Client: The target is an Alphaproteobacterial DUF3489 domain-containing protein: MSQMQKTETKMEPIRSEKIAAPRAGSKQAKLVAMLSRKNGITISKASEALGWQNHTTSATMTGLRKRGYEIERVDRDNKENIYVIRGETNASN

The starting antibody Fv, numbered sequentially along each chain, is: VH: QVQLVQSGGGLVKPGGSLRLSCAASGFIFMFAEMSWIRQAPGKGLEWVSDITWNEEEIEYADFVKGRLTISRDNVKNSMYLHMNSLRVEDTAVYYCARSSLSSDVWGQGTLVTVSA VL: EIVMTQSPGTLSLSPGETATLSCRASQMVEKYGLAWYQQRRGQAPRLLIYGASKRATDTPDRFRGSGSGTDFILTISRLEPEDFAVYYCQYSEEDTITFGQGTKLEIK

Modelled complex:
Amino acid sequence: MSQMQKTETKMEPIRSEKIAAPRAGSKQAKLVAMLSRKNGITISKASEALGWQNHTTSATMTGLRKRGYEIERVDRDNKENIYVIRGETNASN
Amino acid sequence: QVQLVQSGGGLVKPGGSLRLSCAASGFIFMFAEMSWIRQAPGKGLEWVSDITWNEEEIEYADFVKGRLTISRDNVKNSMYLHMNSLRVEDTAVYYCARSSLSSDVWGQGTLVTVSA
Amino acid sequence: EIVMTQSPGTLSLSPGETATLSCRASQMVEKYGLAWYQQRRGQAPRLLIYGASKRATDTPDRFRGSGSGTDFILTISRLEPEDFAVYYCQYSEEDTITFGQGTKLEIK
Repeated sequence: MSQMQKTETKMEPIRSEKIAAPRAGSKQAKLVAMLSRKNGITISKASEALGWQNHTTSATMTGLRKRGYEIERVDRDNKENIYVIRGETNASN
Repeated sequence: QVQLVQSGGGLVKPGGSLRLSCAASGFIFMFAEMSWIRQAPGKGLEWVSDITWNEEEIEYADFVKGRLTISRDNVKNSMYLHMNSLRVEDTAVYYCARSSLSSDVWGQGTLVTVSA
Repeated sequence: EIVMTQSPGTLSLSPGETATLSCRASQMVEKYGLAWYQQRRGQAPRLLIYGASKRATDTPDRFRGSGSGTDFILTISRLEPEDFAVYYCQYSEEDTITFGQGTKLEIK
């Protein structure tokens, strides 16, 4: 019998560490808020609201992903993609 | 487990006030957009209000007319609906919900009855 | 103001059949804001379909959403007893969230 019985033992859900939120009032915090709406936001609309170029917004979202934010891209036919944070994102370490 | 637990409902007279509470566990509350939805007895779902994680974006349905105030406490993982100047037509089950793109979490509902 | 109108109001079917539920918007809407919710008797609603056609977490394969523009359909194949419930469509955009009035799917 070569199979290892990894336990069915109920592991307690790992308590997530809080992801460090951006400072209140910062443009990064405003971006997180816009991404956190159910329907998210496009890069163009986020950039307009923040006074950023689109590549700045995109690069900032890359940084947020590295900090543990789970940002999903919603592809649309013949329309700009929407980006949205999934509310169940956990971060640890 | 992912959970929203509600409290604070009851019977009040027209013009009265009530505070509903919604306590969250099992997900990262501080990142979630939170909502209140109500359902009058035997009727459909009606959106009441939304609030973003940092309270910078708050939206209310038109019928609220400043009578209901949504708030959240990200330290206590809780959301509130402060209800004032209640009318008989506000009688409903009130649900708190976390909305995300591909999933949702709902509380069990809290009955508010406004009756003379 | 966008109004979502569902039809039929009540649909009576037997387990194993296919249900077709309609949701019509009062004006053109974007698919990404269109969702379907199920509410079983005595329970809170739950999300079934988002983006008009994408299944939410844990939504069974037999639930299929389709449509665009003003006309949207929820199809439920091989009805199971737990599928007899009320179904709501919802449209959401920026500052507006609107539910349809619901379709009750009841056992014949």

Consultant: Every structure here, and every verdict on binding, is computed rather than measured.

Client: How does a variant with VH isoleucine 28 to phenylalanine, VH leucine 101 to isoleucine and VL glutamate 30 to aspartate look for binding?

Consultant: Promising: predicted binding improves, making this the baseline. In CDR-H1, residue 28 moves from target Thr89 and Asn90 to Ala21, while VH Phe31 gains target Pro22 and Val32. In CDR-H3, residue 101 keeps target Val84 but loses Glu72. In CDR-L1, residue 30 gives up its salt bridge to target Lys79 and only grazes Arg76. Better hydrophobic packing may explain the gain, but no single substitution can take credit.

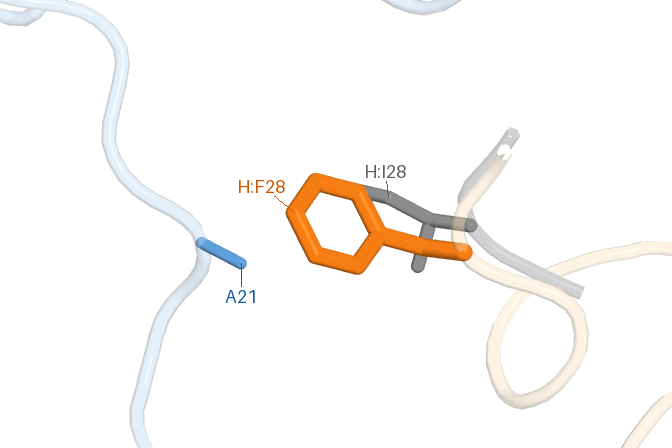
VH isoleucine 28 to phenylalanine near target Ala21, with the old binder overlaid on the new pose, the old side chain gray, the new orange and target residues blue. These views use one predicted model apiece and draw its polar contacts as dashes; the discussion ignores those that don't recur across predictions.

Client: True or false: compared with the baseline, VL glycine 33 to phenylalanine changes binding very little.

Consultant: False; predicted binding improves greatly, and we keep it. This CDR-L1 glycine has no lasting contact, whereas the ring lies against target Asn39 and Ile82, plausibly filling empty space. The pose also shifts: VH Phe28 reaches target Tyr69 and VH Glu33 engages Ser36 and Lys38, although hydrogen bonds to Arg86 and Gly87 are lost.

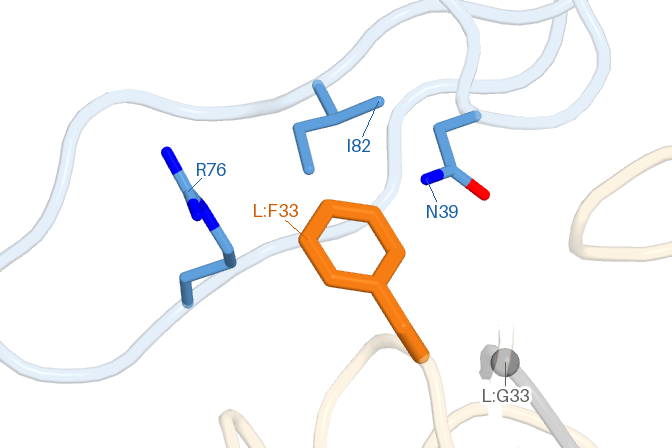
VL glycine 33 to phenylalanine, with target Asn39, Arg76 and Ile82.

Client: Is binding gained or reduced with VH glutamate 33 to glutamine?

Consultant: Reduced, in the prediction, so the baseline stands. This CDR-H1 glutamate forms salt bridges with target Arg37 and Lys38. Neutral glutamine keeps the hydrogen bonds to the target backbone but loses those bridges, and the one from VH Asp50 to Lys38 goes too. That suggests this basic patch favors a negative partner.

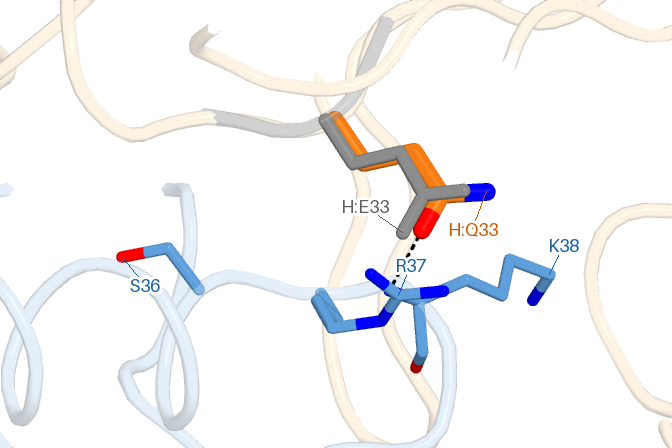
VH glutamate 33 to glutamine, with target Ser36, Arg37 and Lys38.

Client: Is combining VH glutamate 33 to aspartate, threonine 52 to tyrosine and serine 103 to tyrosine an upgrade?

Consultant: No, a large predicted downgrade. In the baseline, Glu33 and CDR-H2's Thr52 meet target Arg37, while CDR-H3's Ser103 contacts target Arg86 and Gly87. The variant cannot be placed reliably, so its contacts are unknown. A shorter acid might fall short, or the tyrosines might crowd the interface.

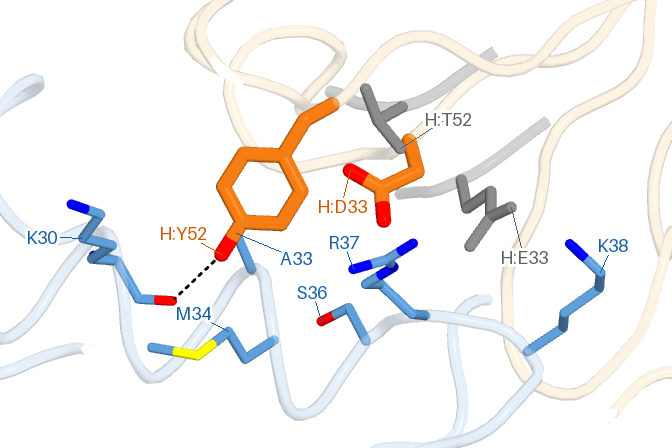
VH glutamate 33 to aspartate and threonine 52 to tyrosine, with target Lys30, Ala33, Met34 and Ser36 through Lys38.

Client: What is the outlook for VL glutamate 93 to aspartate?

Consultant: Unremarkable, with predicted binding about unchanged, so Glu93 stays. This CDR-L3 residue hydrogen-bonds through its backbone, to target Lys38 before and Asn39 after, which may be why side-chain length matters little.

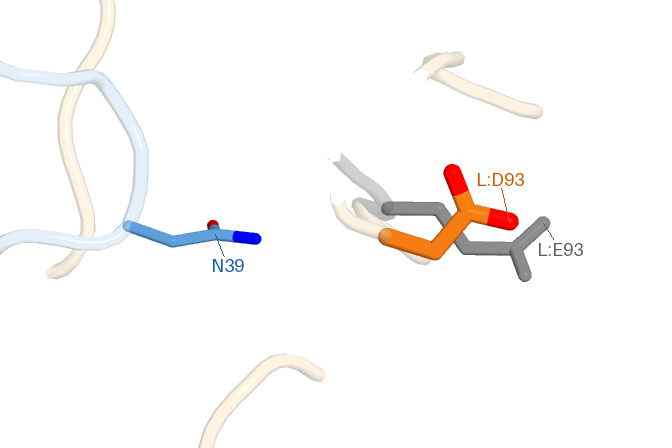
VL glutamate 93 to aspartate, with target Asn39.

Client: True or false: VL tyrosine 32 to arginine makes little difference.

Consultant: False; predicted binding deteriorates sharply. The CDR-L1 tyrosine rests against target Arg76 and hydrogen-bonds to the backbone of Asp77. With arginine, no dependable pose emerges. Losing the ring and adding positive charge near target Arg76 and Lys79 could both hurt.

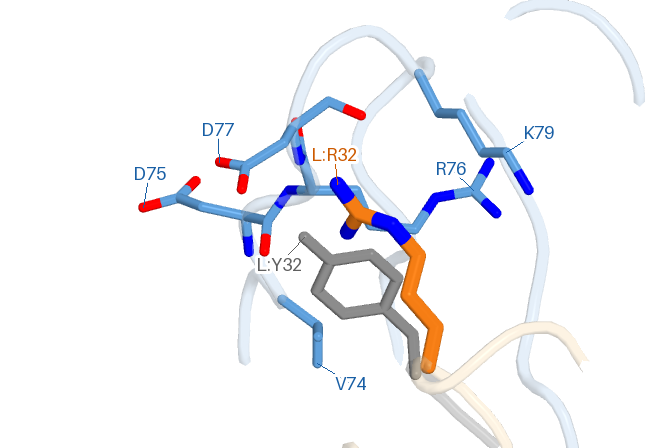
VL tyrosine 32 to arginine, overlaid on the earlier design's pose, with target Val74 through Asp77 and Lys79.

Client: Do we gain or lose binding with VH phenylalanine 28 to leucine, glutamate 33 to glutamine and threonine 52 to valine?

Consultant: We are predicted to lose some. Leu28 retains target Tyr69 but not Ala21 or Ala91, while Val52 still meets target Arg37. Gln33 hydrogen-bonds to that arginine, but the salt bridges from VH Glu33 and Asp50 vanish again. Since glutamine alone is already unfavorable, the other substitutions need not be at fault.

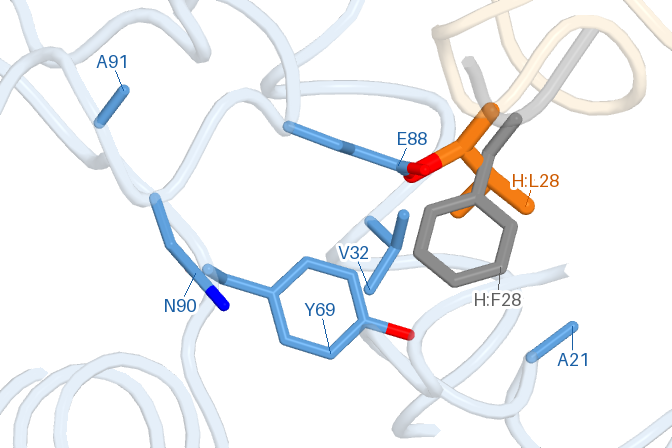
VH phenylalanine 28 to leucine, with target Ala21, Val32, Tyr69, Glu88, Asn90 and Ala91.

Client: Would VH phenylalanine 31 to tyrosine, VL tyrosine 32 to histidine and VL glutamate 93 to glycine be an upgrade?

Consultant: No, a steep downgrade in the model. CDR-H1's Phe31 sits against nonpolar target Pro22, Ala29, Val32 and Ala33; tyrosine hydrogen-bonds to Pro22's backbone but loses Ala33. His32 touches target Val74 and Arg76 without the bond to Asp77. Gly93 only brushes target Asn39, and the backbones of VL 93 and 94 release Lys38. Any of these changes could contribute.

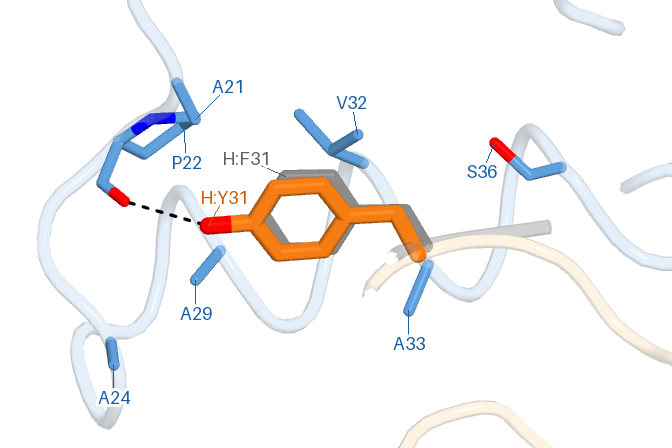
VH phenylalanine 31 to tyrosine, with target Ala21, Pro22, Ala24, Ala29, Val32, Ala33 and Ser36.

Client: How does VH serine 99 to leucine look?

Consultant: Promising: binding is predicted to improve, and this becomes the baseline. Either residue at this CDR-H3 position makes only glancing contact with target Lys38, though the VL Glu93 backbone gains a hydrogen bond to target Asn39. The direct contacts don't explain the gain; leucine may help shape the loop.

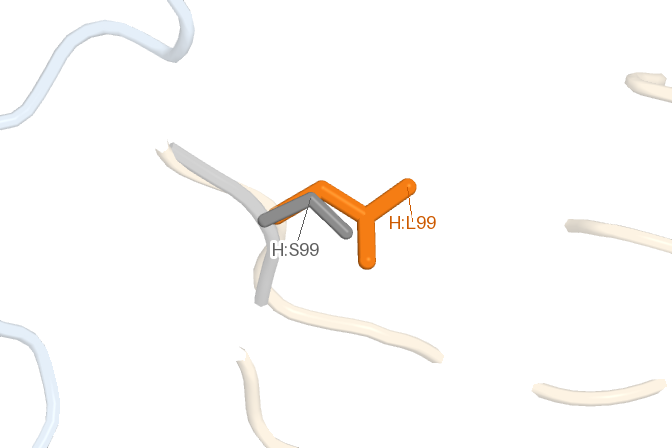
VH serine 99 to leucine, with no target residue close enough to draw.

Client: True or false: VH phenylalanine 28 to leucine, VH serine 102 to methionine and VL phenylalanine 33 to isoleucine together change binding very little.

Consultant: True, as predicted, so the baseline stays. Leu28 keeps target Tyr69 and trades Ile19, Ala20 and Ala21 for Ala91. Ile33 keeps target Asn39 but loses Ile82. In CDR-H3, Met102 replaces a hydrogen bond to target Glu72 with packing against Glu72 and Val84, and VH Ile101 gains Val74. The new packing may offset the losses.

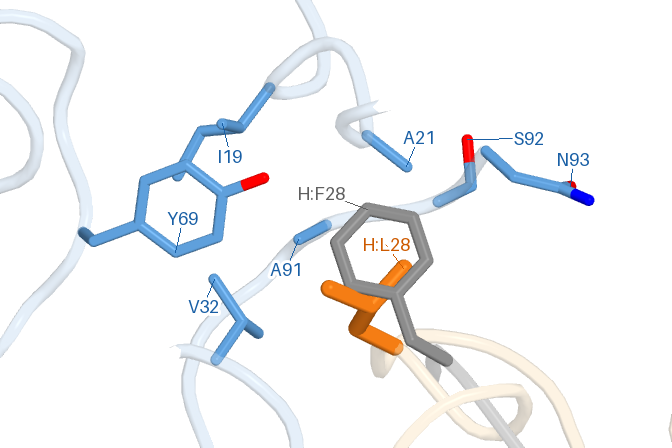
VH phenylalanine 28 to leucine, with target Ile19, Ala21, Val32, Tyr69 and Ala91 through Asn93.

Client: Is binding gained or reduced with VH serine 102 to glycine?

Consultant: Neither; the prediction is about level, and serine stays. Its hydrogen bond to target Glu72 disappears, while the glycine backbone bonds to target Arg86. The hydroxyl appears dispensable when other contacts can stand in.

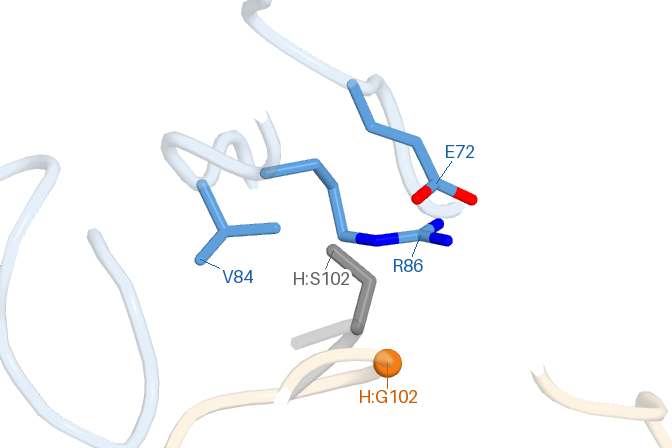
VH serine 102 to glycine, with target Glu72, Val84 and Arg86.

Client: Is VL aspartate 95 to lysine an upgrade?

Consultant: No, more of a sidegrade by prediction, so we leave it out. Both residues at this CDR-L3 position merely skim target Lys38, probably too loosely for charge reversal to matter.

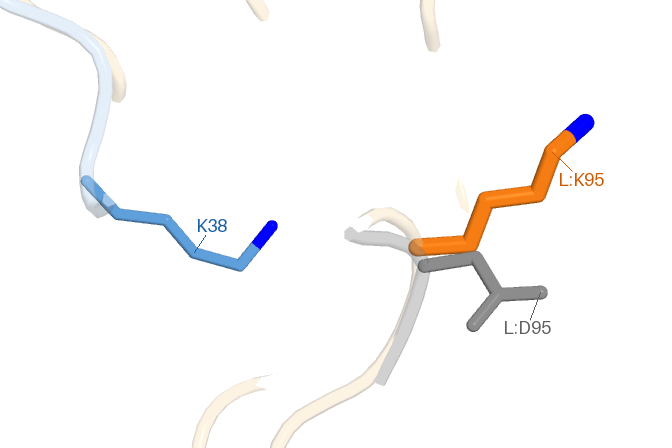
VL aspartate 95 to lysine, with target Lys38.

Client: How does VL glutamate 94 to glutamine look for binding?

Consultant: Unremarkable: expected binding holds, as does the baseline. This CDR-L3 residue loses its salt bridge to target Lys45, but gains a hydrogen bond to Arg37 and keeps its backbone bond to Lys38. The exchange seems roughly even.

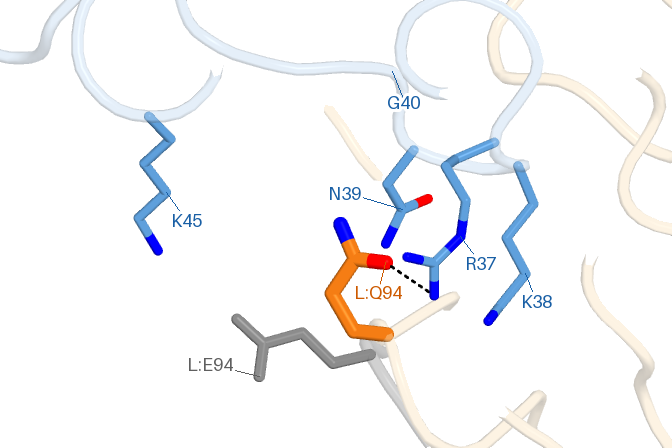
VL glutamate 94 to glutamine, with target Arg37 through Gly40 and Lys45.

Client: True or false: VL aspartate 30 to proline leaves binding much as it is.

Consultant: False; modelled binding deteriorates. In the current baseline, Asp30 forms salt bridges with target Arg76 and Lys79, whereas proline makes no sustained contact. New CDR-H3 contacts apparently don't compensate. The lost charge is a likely cause, though proline may also constrain CDR-L1.

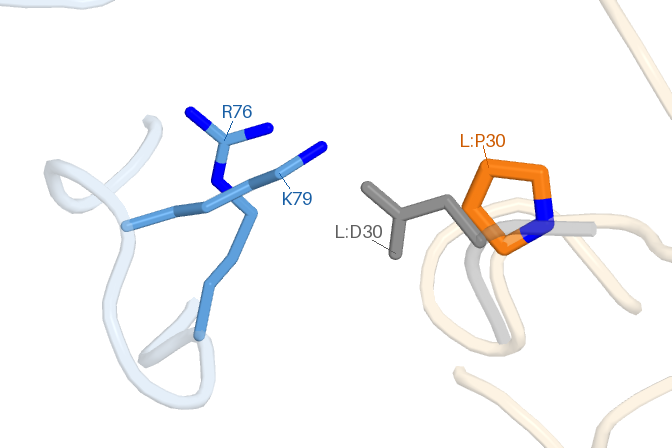
VL aspartate 30 to proline, with target Arg76 and Lys79.

Client: Is binding gained or reduced with VH methionine 30 to glutamine, glutamate 33 to glutamine and threonine 52 to valine?

Consultant: Neither; predicted binding is about the same, and the baseline stays. In CDR-H1, Met30 has no stable contact, and Gln30 just grazes target Ala21 and Asn93. Val52 loosens its contact with target Arg37. Gln33 forfeits the salt bridges but keeps its bonds to the target backbone and its packing against Arg37 and Lys38. Unlike in the earlier glutamine variants, VH Asp50's bridge isn't lost, which may soften the cost. So the charge at VH 33 isn't essential in every setting.

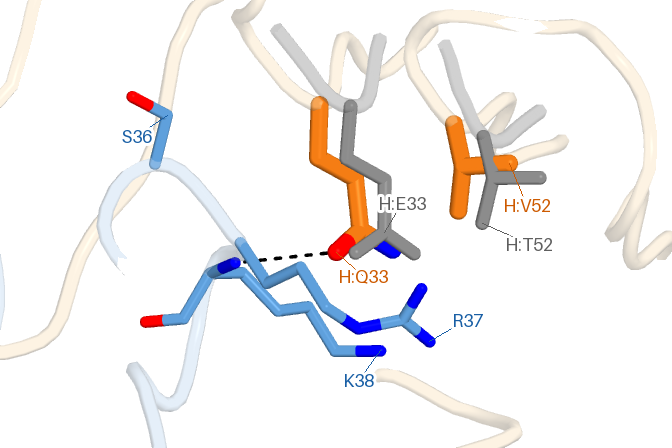
VH glutamate 33 to glutamine and threonine 52 to valine, with target Ser36, Arg37 and Lys38.

Client: Is VH phenylalanine 28 to methionine with VH isoleucine 101 to proline and VL phenylalanine 33 to isoleucine an upgrade?

Consultant: No, a major predicted downgrade. Met28 keeps target Ala21 and adds Ala91, but loses Ile19, Ala20 and Tyr69. Baseline Ile101 lies against target Asn39 and Ile82 and forms a backbone hydrogen bond with Lys38; proline, which has no amide hydrogen, loses that bond and just rests against Lys38 and Val84. VL Ile33 loses steady contact. Because Ile33 is tolerated in another combination, proline is a reasonable suspect, though it isn't tested alone.

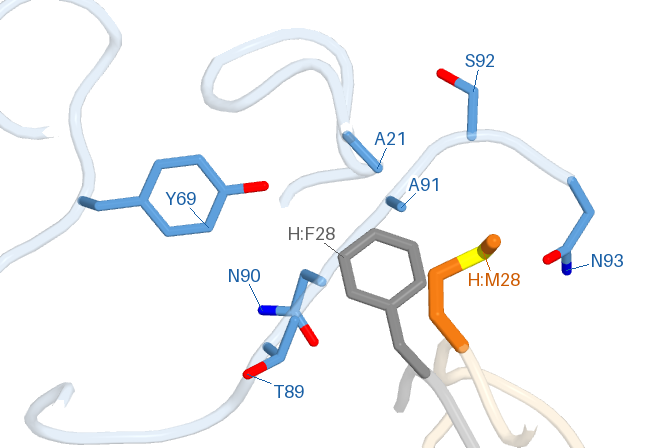
VH phenylalanine 28 to methionine, with target Ala21, Tyr69 and Thr89 through Asn93.

Client: Which design comes out best?

Consultant: The one carrying VH Phe28, Leu99 and Ile101 with VL Asp30 and Phe33. It is predicted to bind far better than the start, with a confidently modelled interface: VH: QVQLVQSGGGLVKPGGSLRLSCAASGFFFMFAEMSWIRQAPGKGLEWVSDITWNEEEIEYADFVKGRLTISRDNVKNSMYLHMNSLRVEDTAVYYCARLSISSDVWGQGTLVTVSA VL: EIVMTQSPGTLSLSPGETATLSCRASQMVDKYFLAWYQQRRGQAPRLLIYGASKRATDTPDRFRGSGSGTDFILTISRLEPEDFAVYYCQYSEEDTITFGQGTKLEIK

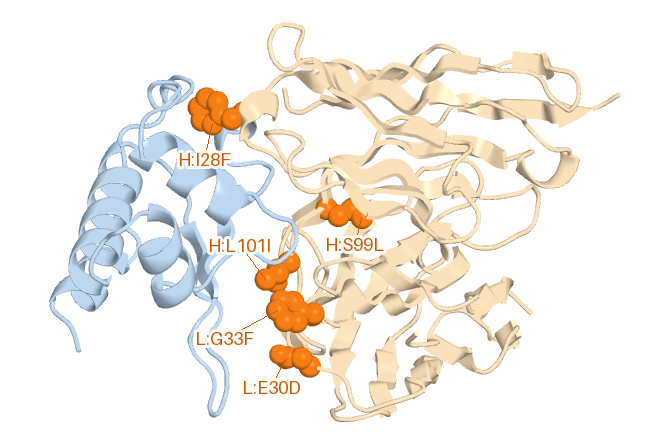
The whole final complex, with the target pale blue, the binder pale orange and side chains that differ from the start as orange spheres.

Client: What does this target want from a binder?

Consultant: The predictions favor acids facing its basic loops: VH Glu33, Asp50 and Glu57 at target Arg37 and Lys38, and VL Asp30 at Arg76 and Lys79. Backbone hydrogen bonds from VH 33, VH 101 and CDR-L3 also hold the target's Ser36 to Asn39 stretch.

Around these, they favor aromatic and hydrophobic packing. VL Phe33, the clearest single gain, joins VH Ile101 against target Asn39 and Ile82, and VL Tyr32 lies against Arg76. VH Phe28 and Phe31 cover the surface from target Ile19 to Pro22, Ala29, Val32, Ala33 and Tyr69. Leucine is preferred to serine at VH 99, for unclear reasons, while VH 102 and VL 93 to 95 tolerate some change.

They disfavor arginine at VL 32, proline at VL 30 and, in most settings tried, neutralizing VH 33. Proline at VH 101 and tyrosine at VH 31, 52 or 103 also warrant caution, though those appear only in combinations.